The target is the putative monooxygenase YcnE.

Target sequence: MVTLIARLPIVEGRMDEALAAFKALMPEVAKEEGTVLYSLNVEKGNPNTLVVVEQYRDKESLKFHSSTPYLKEFFEKSASFTSGKTEIVIMEEISGV

Starting binder: SSPKERAKRRAIELLDKLLFEPKSVNLAKVADEVIKLFELALGRPISEENKRKIRLAVAVVEDDQYKAIGLIGEVESEFNRLMQ

All structures and outcomes here are computed predictions, untested by experiment.

Q: Could G70L+G73T boost the binder's affinity for the target?

A: No, predicted binding stays about level, and the start remains the running best. Both glycines only graze the target. Leu70 reaches target Ser66, Leu71 and Phe75, while Thr73 hydrogen-bonds to the Ser66 backbone. However, binder Tyr66 loses target Leu4, His65 and Leu71, perhaps cancelling the gains.

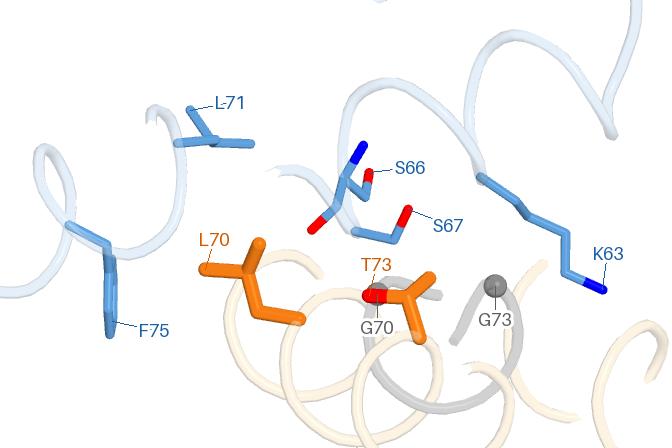
G70L+G73T beside target Lys63, Ser66, Ser67, Leu71 and Phe75, with old side chains gray, new ones orange and target residues blue. In every panel, a dashed line is a polar contact in that particular model; the description keeps to bonds found in a majority of the models.

Q: Would D16S+Y66D count as an affinity-maturing change?

A: No, it severely erodes predicted affinity. The variant cannot be placed reliably. It gives up binder Asp16's salt bridge to target Lys63 and the ring that meets target Leu4, Leu71, Phe75 and Ile88. A charge probably suits that greasy patch poorly, though either replacement could be responsible.

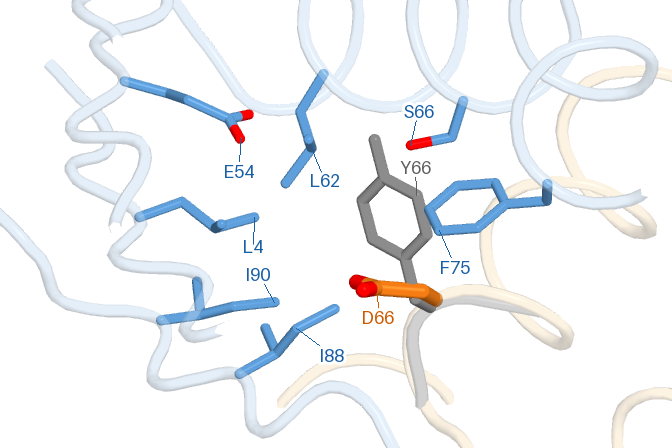
Y66D laid onto the earlier design's pose, near target Leu4, Phe75 and Ile88.

Q: What does F20D+D64Y do to affinity for the target?

A: It lowers predicted affinity. Binder Phe20 lies against target Lys59, Leu62 and Ile90, whereas Asp20 offers only a salt bridge to Lys59, probably a poor trade for nonpolar contact. Binder position 64 makes no lasting contact either way.

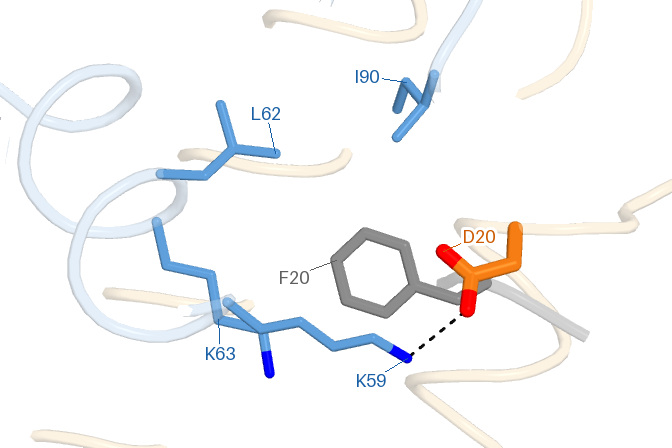
F20D beside target Lys59, Leu62 and Ile90.

Q: If we swap in F20Y+E74D, does the binder hold on any differently?

A: Yes, its predicted hold loosens. Tyr20 keeps target Lys59 and Ile90 but loses Leu62, perhaps because its hydroxyl shifts the ring. The shorter Asp74 retains the salt bridge to target Lys72 and hydrogen-bonds to Ser67.

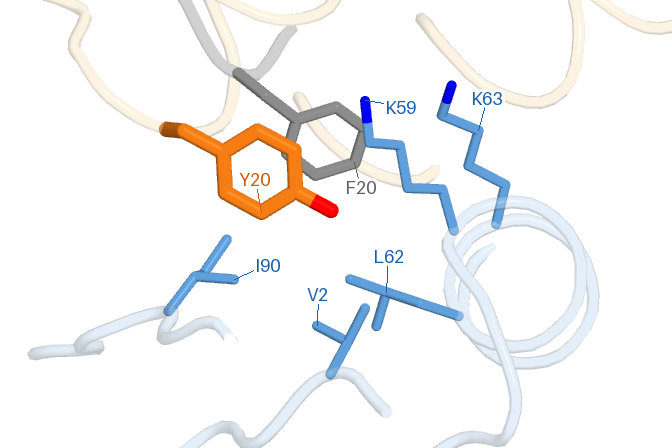
F20Y beside target Val2, Lys59, Leu62 and Ile90.

Q: Does the I12Q+G70H variant bind more tightly than the running best?

A: No, it is predicted to bind less tightly. Gln12 loses isoleucine's faint contact with target Glu60 and Lys63. His70 hydrogen-bonds to the backbone of target Ser66, but binder Ile69 loses that serine, and binder Tyr66 loses target His65 and Leu71. Histidine may crowd its neighbours.

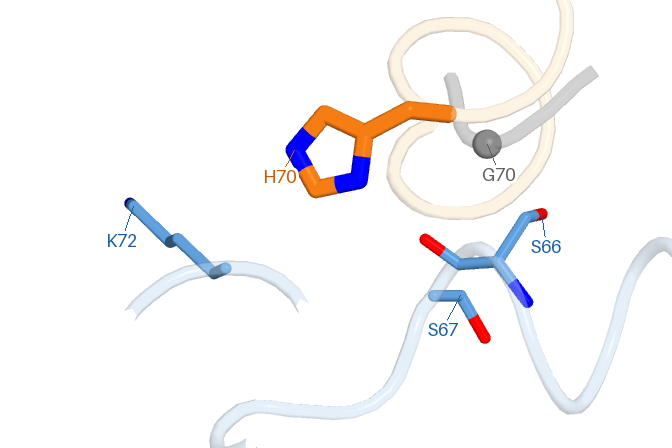
G70H beside target Ser66, Ser67 and Lys72.

Q: Could L15I+F79V strengthen binding?

A: Yes, predicted binding improves, and this variant becomes the running best. Neither original residue steadily touches the target; now Ile15 brushes target Lys63, while Val79 stays clear. Binder Asp16 gains target Lys59, and binder Ile69 loses target Ser66. These shifts do not clearly explain the gain.

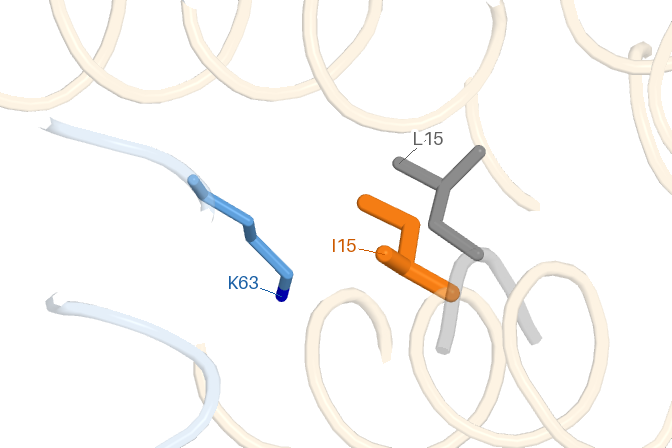
L15I beside target Lys63.

Q: Would Y66I+E78D mature affinity?

A: No, predicted affinity stays about flat, so neither replacement is kept. Ile66 retains target Phe75 and Ile88 while giving up Leu4, Ser66 and Leu71, suggesting that a smaller hydrophobic side chain suffices. Binder position 78 remains off the interface.

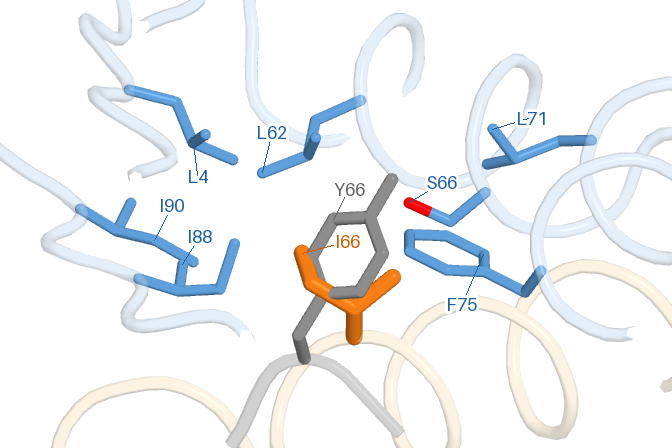
Y66I beside target Leu4, Leu71, Phe75 and Ile88.

Q: What does V60I+Y66I do to affinity?

A: It raises predicted affinity, and both replacements join the running best. Of tyrosine's target partners, Ile66 keeps only Ile88, while binder Ile69 regains target Ser66. Binder position 60 has no steady contact before or after. Since Y66I came out level alongside E78D, Ile60 may help through the binder's own packing, but the contacts cannot establish that.

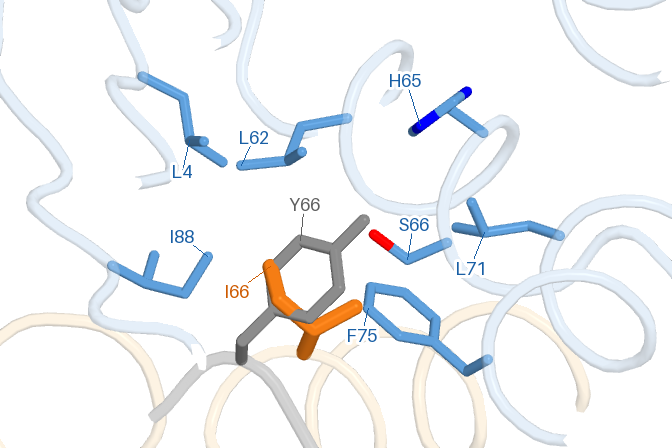
Y66I beside target Leu4, His65, Phe75 and Ile88.

Q: If we swap in D16E+E74R, does the hold change?

A: Yes, the predicted hold is far weaker. Binder Asp16 forms a salt bridge with target Lys63; Glu16 pairs with target Lys59 instead. Arg74 gains a hydrogen bond to the backbone of target Ser67, but may bring positive charge uncomfortably near Lys72. Binder Ile69 also loses target Leu62.

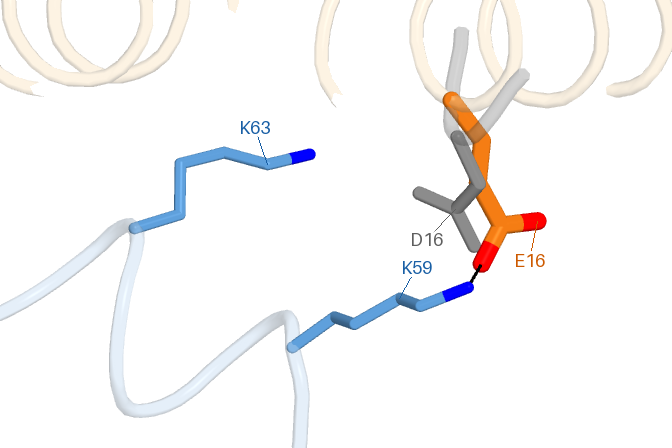
D16E beside target Lys59 and Lys63.

Q: Does L18F+L82A bind more tightly than the running best?

A: Yes, it is predicted to bind more tightly, and both replacements carry forward. Neither position makes steady target contact, before or after, though binder Glu74 recovers its salt bridge to target Lys72. An indirect effect on how the binder's helices sit is plausible.

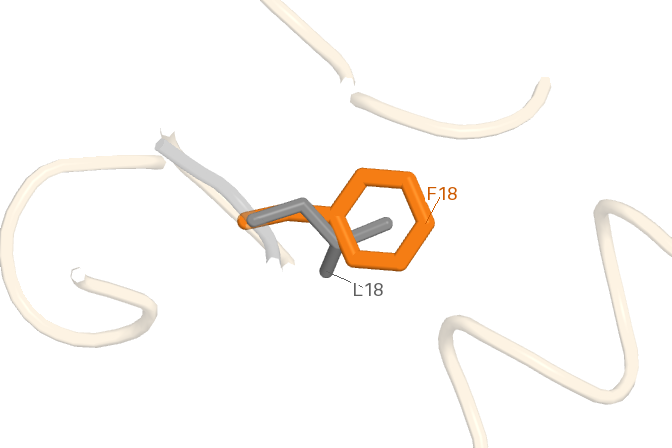
L18F, with no target residue close enough to draw.

Q: Could I66L+G73K boost binding?

A: No, predicted binding falls sharply, and no trustworthy bound arrangement emerges. In the running best, Ile66 meets target Phe75 and Ile88, and Gly73 skims target Lys63 and Ser67. The new lysine may crowd or repel Lys63, though leucine's different branching could also matter.

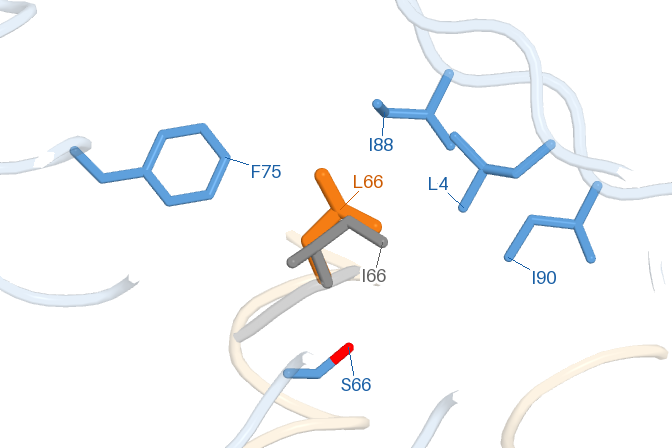
I66L laid onto the earlier design's pose, near target Leu4, Phe75 and Ile88.

Q: Would F20A+E74D be an affinity-maturing change?

A: No, it greatly erodes predicted affinity, leaving the binder's placement uncertain. Binder Glu74, the partner of target Lys72, is shortened, and alanine probably cannot cover target Lys59, Leu62 and Ile90 as the phenylalanine ring does.

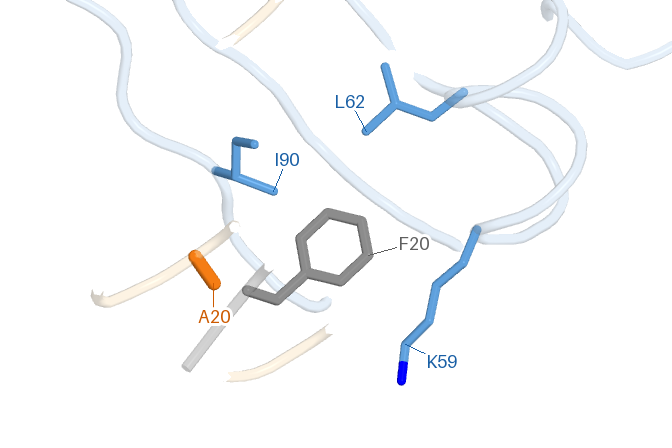
F20A beside target Lys59, Leu62 and Ile90.

Q: What does I66V+E76D do to affinity?

A: It lowers predicted affinity steeply. Val66 keeps target Ile88 but loses Phe75. Asp76 preserves the salt bridge to target Lys63 but no longer lies along that side chain. Each replacement removes just one carbon, so reach seems to matter at one or both positions.

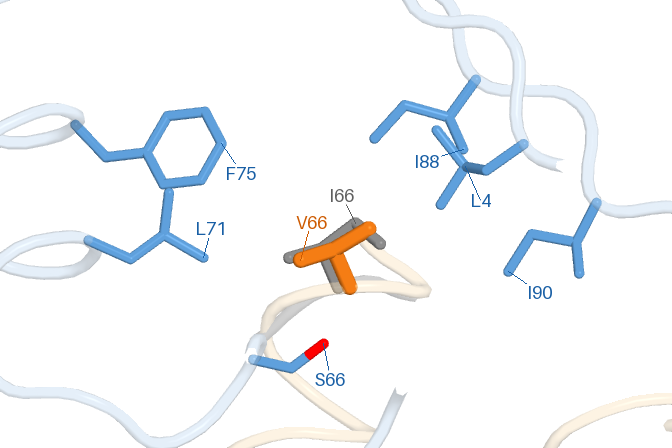
I66V beside target Leu4, Phe75 and Ile88.

Q: If we swap in K29E+E74D, does the binder hold on differently?

A: Yes, it is predicted to lose some hold. Binder position 29 sits in a loop without steady target contact, and Asp74 still pairs with target Lys72, so the contacts leave the decline unexplained.

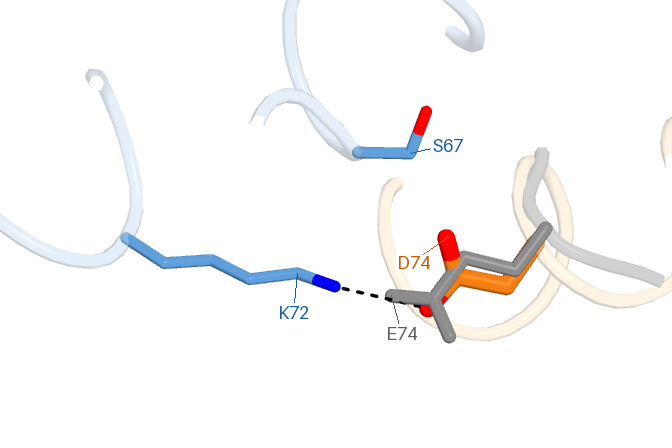
E74D beside target Ser67 and Lys72.

Q: Does I15Y+I69E bind more tightly than the running best?

A: No, it is expected to bind far less tightly, and its position on the target is unresolved. Binder Ile69 nestles against target Leu62, Lys63 and Ser66, where burying a carboxylate is probably costly. Tyr15 also adds bulk where isoleucine just reaches Lys63.

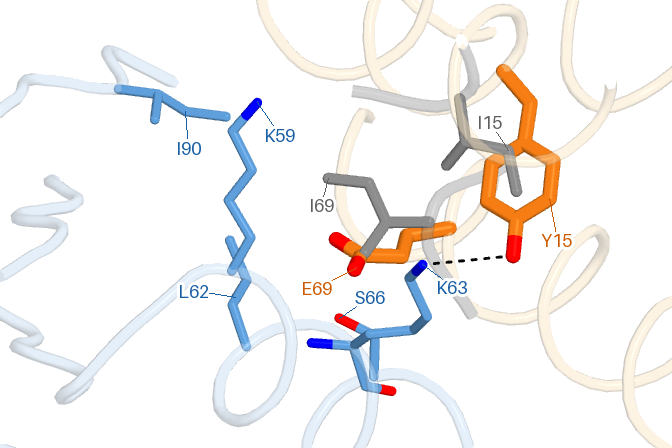
I15Y+I69E beside target Lys59, Leu62, Lys63 and Ser66.

Q: Could F20W+I66S strengthen binding?

A: No, predicted binding is much reduced. Trp20 keeps phenylalanine's partners and adds target Val2, but binder Ser66 loses target Phe75, and binder Asp16 switches its salt bridge from target Lys63 to Lys59. Either the larger ring or the small polar serine could be to blame.

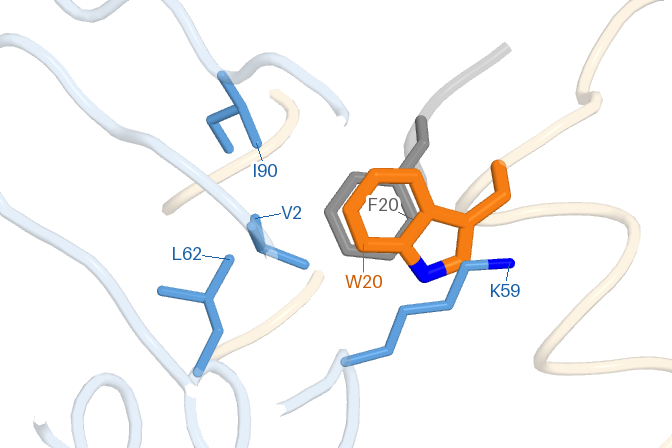
F20W beside target Val2, Lys59, Leu62 and Ile90.

The best design overall carries L15I+L18F+V60I+Y66I+F79V+L82A and is predicted to bind far better than the start.

Final binder: SSPKERAKRRAIELIDKFLFEPKSVNLAKVADEVIKLFELALGRPISEENKRKIRLAVAIVEDDQIKAIGLIGEVESEVNRAMQ

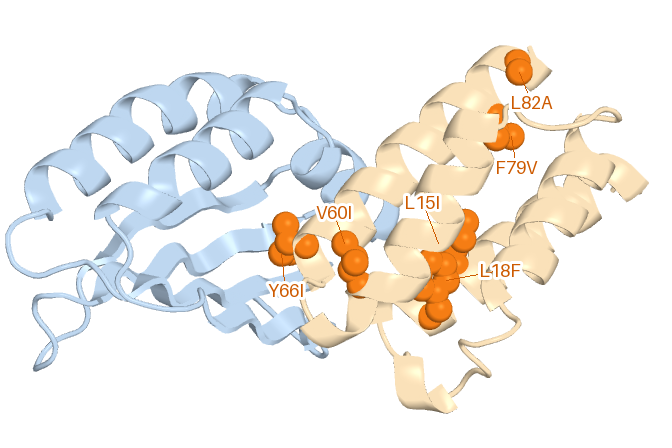
The final complex, with the target pale blue, the binder pale orange and side chains that differ from the start as orange spheres.

What does this target want? Replacements come in pairs, so individual preferences are inferences. The predictions favor a hydrophobic centre on the binder: Phe20 against target Lys59, Leu62 and Ile90; Ile66 against target Phe75 and Ile88, where tyrosine also serves; and Ile69 against target Leu62, Lys63 and Ser66.

Around it, they favor acids of suitable length, with binder Asp16 and Glu76 pairing with target Lys63, and binder Glu74 with target Lys72. Binder Ile72 also leans on Lys63, binder Gln65 meets target Ile90, and binder Asp63 makes a backbone hydrogen bond with target Lys85. Most retained replacements have little or no target contact, so the supporting helices deserve attention too.

The predictions disfavor variants that replace binder Phe20, put acids at 66 or 69, shrink 66 to valine or serine, shorten Glu74 or Glu76, or add positive charge at 73 or 74. They favor preserving the central contacts over adding new ones at their expense.